Side-chain recognition between a nanobody and KhpA

A glutamine on a strand of the RNA-binding protein KhpA, from Myxococcia, makes hydrogen bonds to both the framework and the CDR3 loop of the starting nanobody. The strands around it mix valines with polar and charged side chains, and a neighbouring helix presents arginines and small polar residues. All structures and outcomes described here come from computation, and none has been measured.

Target sequence: MNELVKTIVASIVDAPTEVRTFVVESGSTIVIELTVARDDIGKVIGRQGSMARSLRTILSNAATKLQRRSVLQIIE

Starting nanobody: QVQLVESGGGLVRPGGSLRLSCAASGSIADLFMVGWYRQAPGKQRELVARILNDGSIHYADSVKGRFTISRDNAKNAVYLQMNSLKPEDTAVYYCNAIDDSYEGNSYWGQGTQVTVSS

The two are predicted to dock like this:
């Protein structure tokens, strides 16, 4: 799950080496904390949040296959 | 919808203590997680401590043994007791929550300044 997020985000940011993920789990829920370079935050959010929403949809569908719920938290 | 308001920040000498409070407008018993982050000038926001809905607690390595996170569901509040404060703890401290909805909405307070200096 977190490697999927890292791969996608690294492809869209200017500083891919600063992309970090940290996983927090409780019950069936997986929280992925995503950190990127400060100047890349806008790329990960996207216009009107469109990129963040797309990332969350991809992760949600992947987590459903594992019978889990995913939460993407973007650290600003 | 959750609104978070931090308080308790201030100026303290090295070795001192502070207790931060985070008042929530919604029930914190229904949240997936609550916690504290901090952001020093010119640095990215970083985790300090969090409490998950199963009661588990996680601390950043830099604060283990010095800081204690707690919550009081009846008072709808989250606390951070900070002991043995060091200059490197100087930052704006933010309260954070993630609700238990399918989308996992994240909420942040406006922050409270903690300054550790002679």
């Amino acid at each position: 799950m977190n490697e999927l997020v890292k791969t996608i985000v690294a492809s869209i940011v200017d500083a891919p080496t600063e992309v970090r993920t940290f996983v927090v789990e409780s019950g069936s829920t997986i929280v992925i904390e995503l950190t990127v370079a400060r100047d890349d935050i806008g790329k990960v959010i996207g216009r009107q949040g469109s990129m963040a929403r797309s990332l969350r949809t991809i992760l949600s569908n992947a987590a459903t296959k594992l019978q889990r719920r995913s939460v993407l938290q973007i650290i600003e | 919808q959750v609104q978070l308001v931090e308080s308790g920040g201030g100026l303290v000498r090295p070795g001192g203590s502070l207790r931060l409070s985070c008042a929530a407008s919604g029930s914190i018993a229904d949240l997936f997680m609550v916690g504290w982050y901090r952001q020093a000038p010119g640095k990215q926001r970083e985790l300090v401590a969090r409490i998950l809905n199963d009661g588990s607690i996680h601390y950043a390595d830099s604060v283990k043994g010095r800081f204690t996170i707690s919550r009081d569901n009846a008072k709808n509040a989250v606390y951070l007791q900070m002991n043995s404060l060091k200059p490197e703890d100087t930052a704006v401290y933010y309260c954070n929550a993630i609700d238990d909805s399918y989308e996992g909405n994240s909420y942040w307070g406006q922050g409270t300044q903690v300054t550790v200096s002679s």

Numbering runs sequentially along each chain and follows no antibody scheme. The glutamine is the target's Gln73, and its partners are the binder's Tyr37, Asn96 and Ser106. Elsewhere, CDR1 and CDR2 cover the target's Val24, Ser26, Thr29 and Val31, while CDR3 meets its Arg69. Each round edits the incumbent, the best nanobody so far.

Round 1. R50L replaces a CDR2 arginine that rests on the target's Val24 and forms a salt bridge with its Glu33. Predicted binding is improved, and this design becomes the incumbent. Leu50 keeps the valine contact without the bridge, and the binder's Leu47 and His58 now reach the target's Phe22. A compact nonpolar side chain probably suits this hydrophobic patch better than a long charged one.

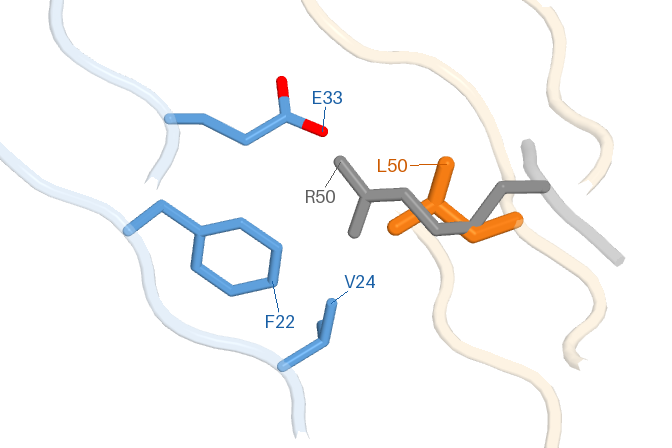
R50L, with the old side chain in gray, the new one in orange and the target's Phe22, Val24 and Glu33 in blue. In every panel, a dashed line is a polar contact in that particular model; the discussion ignores those that don't recur across predictions.

Round 2. S101D and Y102T alter neighbours in CDR3. In the incumbent, Ser101 hydrogen-bonds through its backbone to the target's Arg69, while Tyr102 lies against that arginine and bonds to the target's Thr64. Computed binding goes down. Asp101 preserves the backbone bond, but Thr102 only grazes the arginine. Loss of the ring is a plausible cause, although the added charge may also matter.

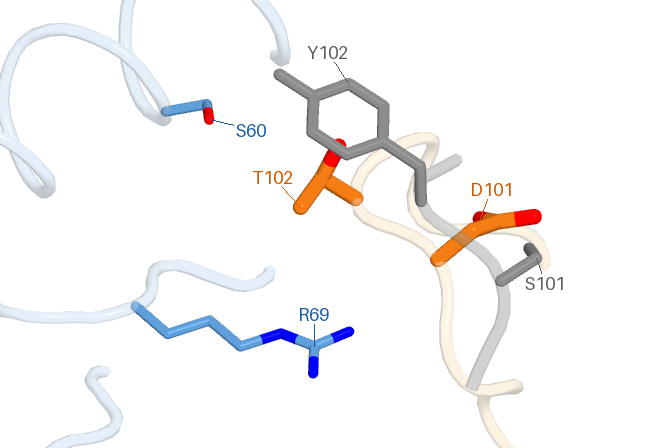
S101D and Y102T near the target's Ser60 and Arg69, with the old binder overlaid on the new pose.

Round 3. H58M changes the CDR2 histidine that contacts the target's Phe22. The edit is expected to reduce affinity. Met58 touches both Phe22 and Val24 of the target, but the binder's Tyr37 loses its bond to the target's Gln73, and Tyr102 in CDR3 loses its partners. These distant losses may outweigh the local gain.

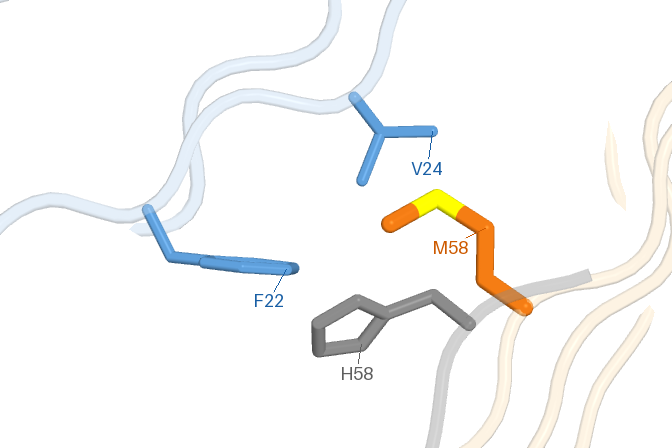
H58M beside the target's Phe22 and Val24.

Round 4. F32Q and L52Q place amides in CDR1 and CDR2, where Phe32 covers the target's Ser26, Thr29 and Val31, and Leu52 meets its Val24 and Ser26. Predicted binding is reduced. The pose shifts, and both glutamines hydrogen-bond to the target's Thr29, with Gln52 also bonding to its Ser26. The binder's Gln44, Leu47 and Asn53 lose contacts. The new bonds may not repay the lost nonpolar packing, but neither edit can be blamed alone.

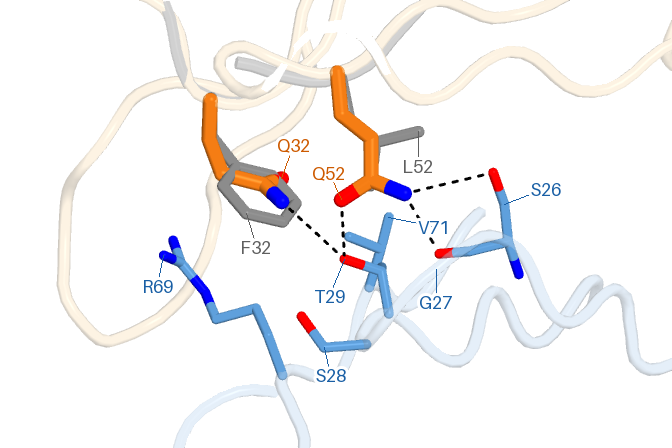
F32Q and L52Q among the target's Ser26, Gly27, Ser28, Thr29, Arg69 and Val71, with the old binder overlaid on the new pose.

Round 5. L52Y puts an aromatic ring in place of the CDR2 leucine lying against the target's Val24 and Ser26. Computed binding goes down sharply. No reliable pose emerges, so there are no contacts to interpret. Tyrosine may simply be too bulky for this space.

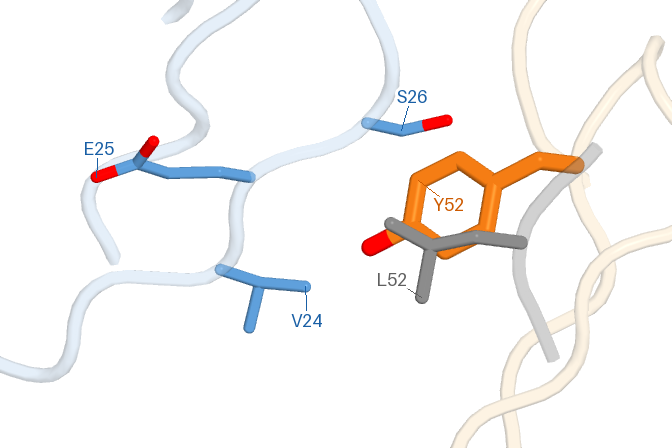
L52Y near the target's Val24, Glu25 and Ser26.

Round 6. S101Q lengthens the CDR3 residue whose backbone bonds to the target's Arg69. The result is reduced predicted binding. Gln101 bonds instead to the backbone of the target's Ser70, and the nanobody moves: its Phe32 leaves the target's Ser26 and Val31 for Arg69 and Val71, and its Gln44 loses a hydrogen bond. The longer side chain seems to gain its partner at the expense of existing ones.

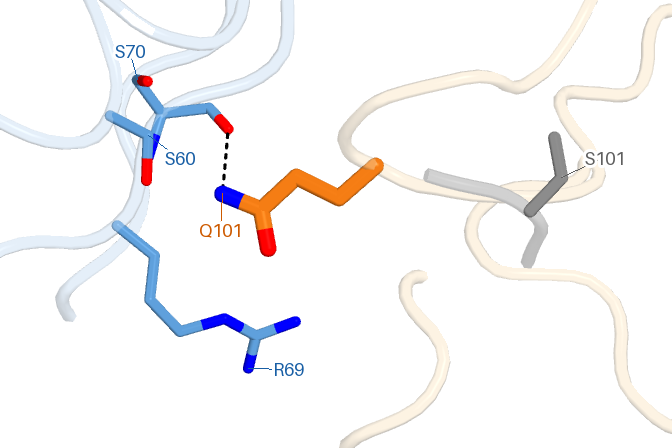
S101Q with the target's Ser60, Arg69 and Ser70, the old binder superimposed on the new pose.

Round 7. L50M exchanges the branched CDR2 side chain on the target's Val24 for a more flexible, unbranched one. Computed binding goes down. Met50 still touches the valine, but the binder's His58 slips from the target's Phe22 to Val24, and Tyr102 in CDR3 loses its contacts. This suggests that leucine's shape matters as well as its hydrophobicity.

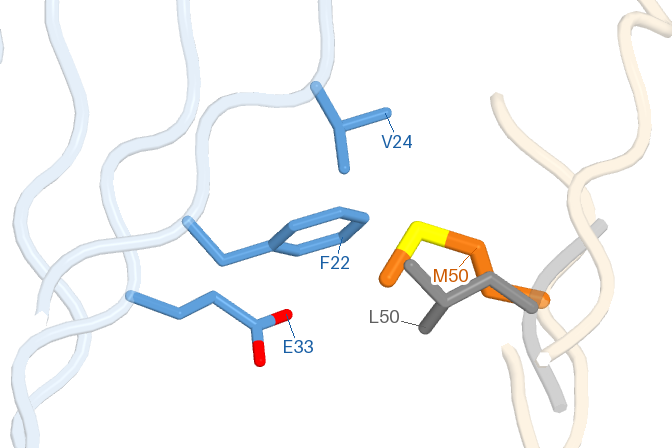
L50M beside the target's Phe22, Val24 and Glu33.

Round 8. N96D converts the CDR3 amide that hydrogen-bonds to the target's Gln73 into a carboxylate. Predicted binding is reduced. Asp96 retains the bond, so the contacts offer no explanation. One possibility is the cost of partly burying a charge against a neutral partner.

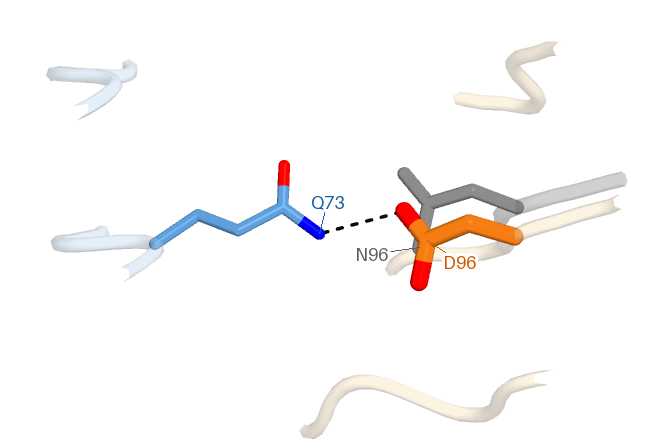
N96D facing the target's Gln73.

Round 9. H58S and Y102S remove two rings from the binder. His58 rests on the target's Phe22, and Tyr102 engages its Thr64 and Arg69. Together the edits are expected to reduce affinity. Ser58 merely brushes the target's Val24, and Ser102 finds no lasting partner. Serine is probably too short to fill these spaces, though each edit's share is unknown.

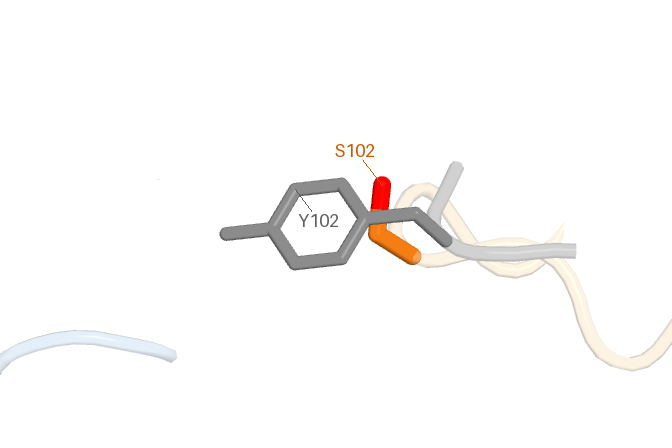
Y102S, with the old binder overlaid on the new pose and no target residue near enough to draw.

Round 10. L52Q and Y102F make CDR2 more polar and take a hydroxyl from CDR3. Leu52 lies on the target's Val24 and Ser26, while Tyr102 bonds to its Thr64 and leans on its Arg69. Predicted binding is greatly improved, and both edits join R50L in the incumbent. In a shifted pose, Gln52 hydrogen-bonds to the target's Thr29. Phe102 settles on the target's helix at Ser60 and Asn61, bonding to the serine through its backbone. The binder's Phe32 moves to the target's Arg69 and Val71, Met33 in CDR1 gains the target's Thr29, and framework Tyr37 releases the target's Glu33. Since L52Q also appears in round 4 without a net gain, any benefit from it likely depends on its surroundings, and the credit here belongs to the pair.

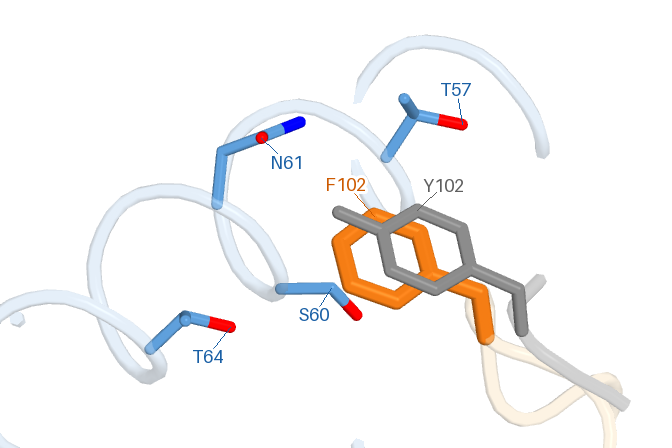
Y102F against the target's Thr57, Ser60, Asn61 and Thr64, with the old binder superimposed on the new pose.

Round 11. G104D gives a side chain to a CDR3 glycine that only skims the target's Arg56 and Arg69. Computed binding goes down steeply. Asp104 forms a salt bridge with the latter, but framework Tyr37 leaves the target's Gln73, and framework Gln39 loses its bond to the backbone of the target's Glu76. Glycine may permit a loop shape that keeps the framework seated.

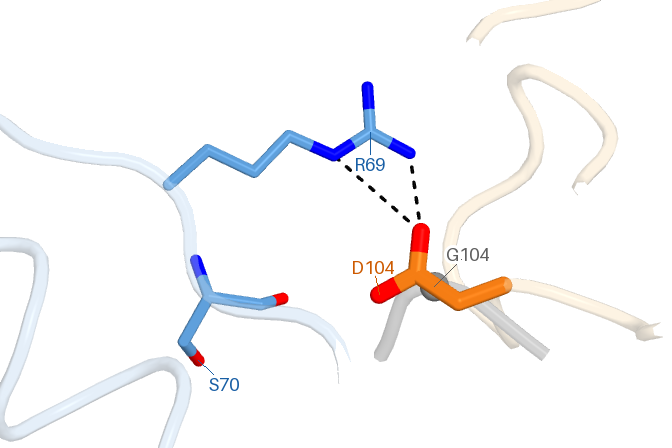
G104D near the target's Arg69 and Ser70.

Round 12. N105Y enlarges a CDR3 residue in marginal contact with the target's Arg53 and Arg56. Reduced affinity is expected. Tyr105 lies against the first of these arginines, and no other contact changes. The added packing leaves the decline unexplained.

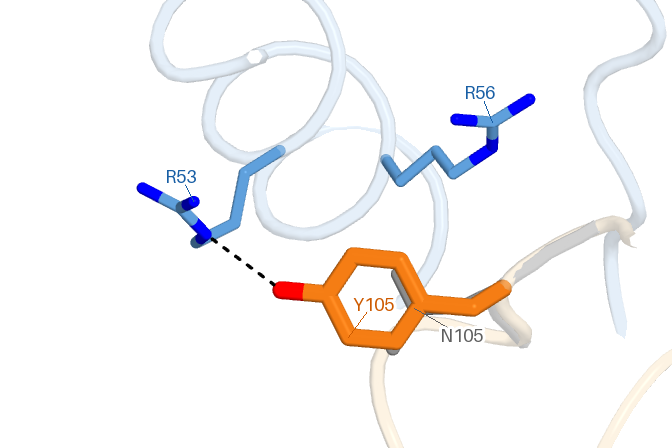
N105Y beside the target's Arg53 and Arg56.

Round 13. Q52L and F102D restore the CDR2 leucine and put an acid in CDR3. Gln52 bonds to the target's Thr29, and Phe102 sits on its Ser60 and Asn61. Predicted binding is greatly reduced. Leu52 returns to the target's Val24 and Ser26, Asp102 scarcely reaches its Arg69, and the binder's Phe32 resumes its earlier contacts. The pair appears to undo the rearrangement of round 10 while also giving up an aromatic contact.

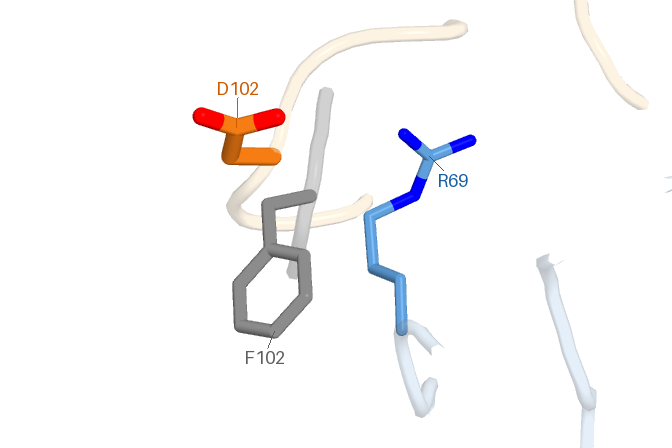
F102D near the target's Arg69, with the old binder overlaid on the new pose.

Round 14. S106D replaces the CDR3 serine that hydrogen-bonds to the target's Gln73. Computed binding goes down by a wide margin. Asp106 pairs with the target's Arg56 instead, and the binder's Tyr37 also loses its bond to the glutamine. A salt bridge is apparently a poor exchange for this neutral network.

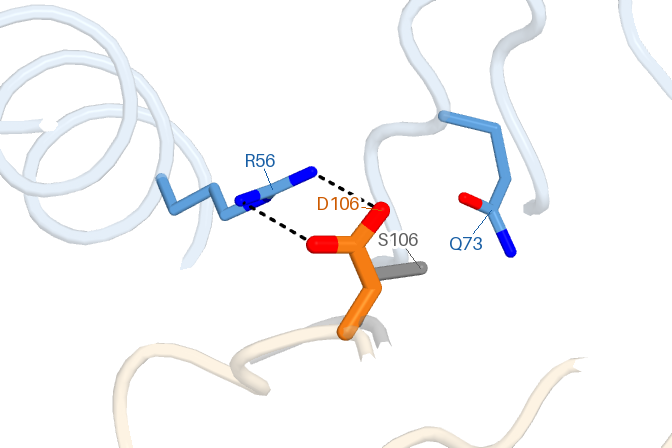
S106D with the target's Arg56 and Gln73.

Round 15. D100I substitutes a nonpolar side chain for the CDR3 aspartate that forms a salt bridge with the target's Arg69. This is expected to reduce affinity greatly. Ile100 holds the arginine only through a backbone hydrogen bond, and the pose shifts, drawing the binder's Phe32 off the target's Arg69 and Val71. The charge pair probably helps position the arginine for its other partners.

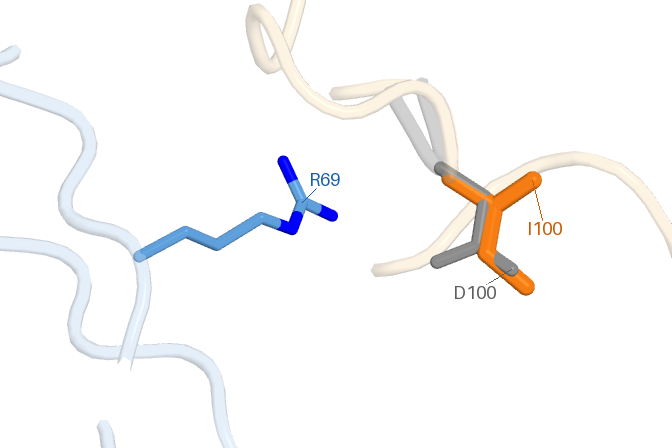
D100I beside the target's Arg69, with the old binder superimposed on the new pose.

Round 16. M33I and E103Y change CDR1 and CDR3. Met33 rests on the target's Thr29 and Val31, while Glu103 lightly touches its helix at Arg53, Arg56, Thr57 and Ser60. Predicted binding is strongly reduced. Tyr103 meets the target's Arg53 and Thr57, but Ile33 makes only glancing contacts, and the binder's Gln39 loses its hydrogen bond. The shorter reach of isoleucine, the loss of an acid near arginines, or both could be responsible.

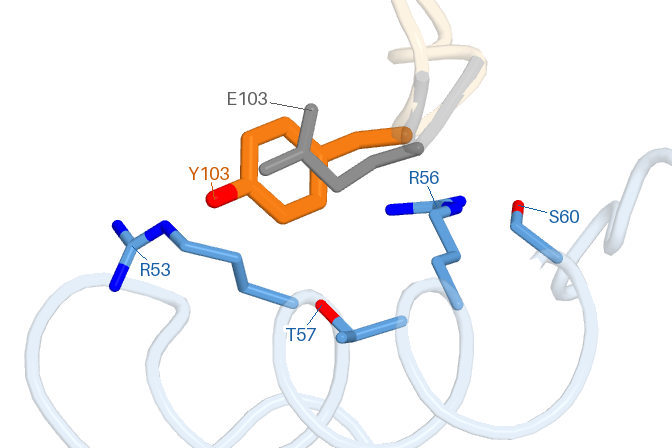
E103Y among the target's Arg53, Arg56, Thr57 and Ser60.

Round 17. H58K replaces the CDR2 histidine, which in the incumbent's pose lies on the target's Val24. Predicted binding is essentially unchanged, and the incumbent stays. Lys58 makes the same contact, presumably using the hydrocarbon part of its side chain in place of the ring.

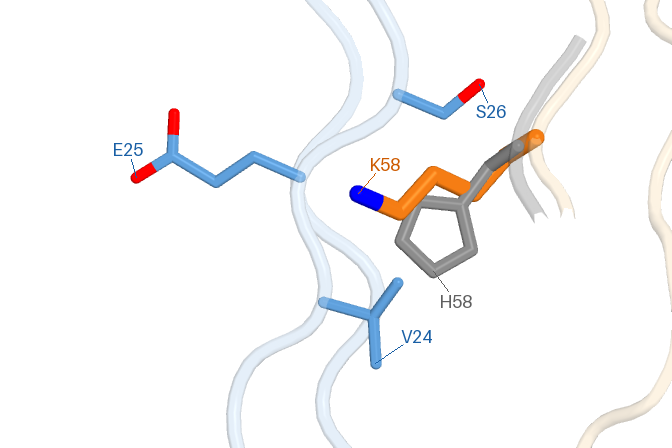
H58K near the target's Val24, Glu25 and Ser26.

Round 18. D100S and E103K remove two CDR3 acids, the first paired with the target's Arg69 and the second at the fringe of its helix. Computed binding goes down markedly. Ser100 hardly contacts the arginine, while Lys103 lies along the target's Arg53 and Arg56 and makes a backbone bond to its Ser60. The lost salt bridge is a likely cause, as in round 15, and repulsion between like charges may add to it.

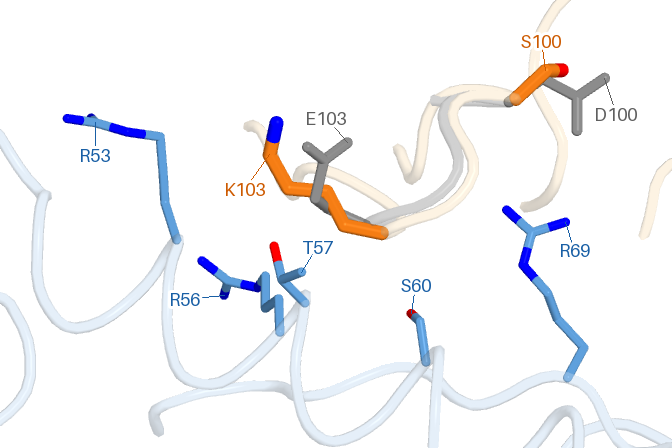
D100S and E103K with the target's Arg53, Arg56, Thr57, Ser60 and Arg69.

The best design overall is that of round 10, carrying R50L, L52Q and Y102F. Its predicted binding is greatly improved over the start, and its interface is modelled with confidence.

Final nanobody: QVQLVESGGGLVRPGGSLRLSCAASGSIADLFMVGWYRQAPGKQRELVALIQNDGSIHYADSVKGRFTISRDNAKNAVYLQMNSLKPEDTAVYYCNAIDDSFEGNSYWGQGTQVTVSS

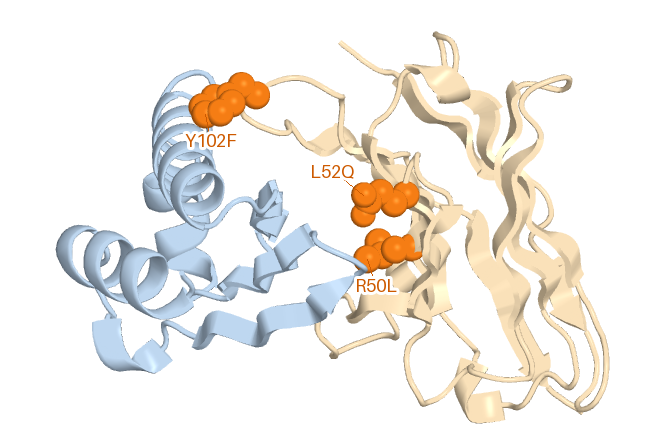
The final complex, with the target in pale blue, the binder in pale orange and the side chains that differ from the start as orange spheres.

The predictions favor a binder that surrounds the target's Gln73 with neutral hydrogen-bonding groups, supplied by Tyr37, Asn96 and Ser106, and meets the target's Arg69 with an acid at position 100 and the backbone of Ser101. Over the target's Val24, Val31 and Val71 they favor nonpolar cover, here from the binder's Phe32, Met33, Leu47 and Ile98. Leucine is preferred at binder position 50, while position 58 accepts histidine or lysine. The large predicted gain comes from pairing an amide at position 52, directed at the target's Thr29, with a phenyl ring at 102 that lies on its helix.

The predictions disfavor tyrosine at binder positions 52 and 105, methionine at 50 and 58, and glutamine at 101. Small polar residues at 102 also fare poorly, though they are tried only alongside other edits. Despite the target's arginines, new acids at 96, 104 and 106 all lower computed binding, even where they form a salt bridge. On this surface, an added contact appears to be worth little if it disturbs the network around the target's Gln73.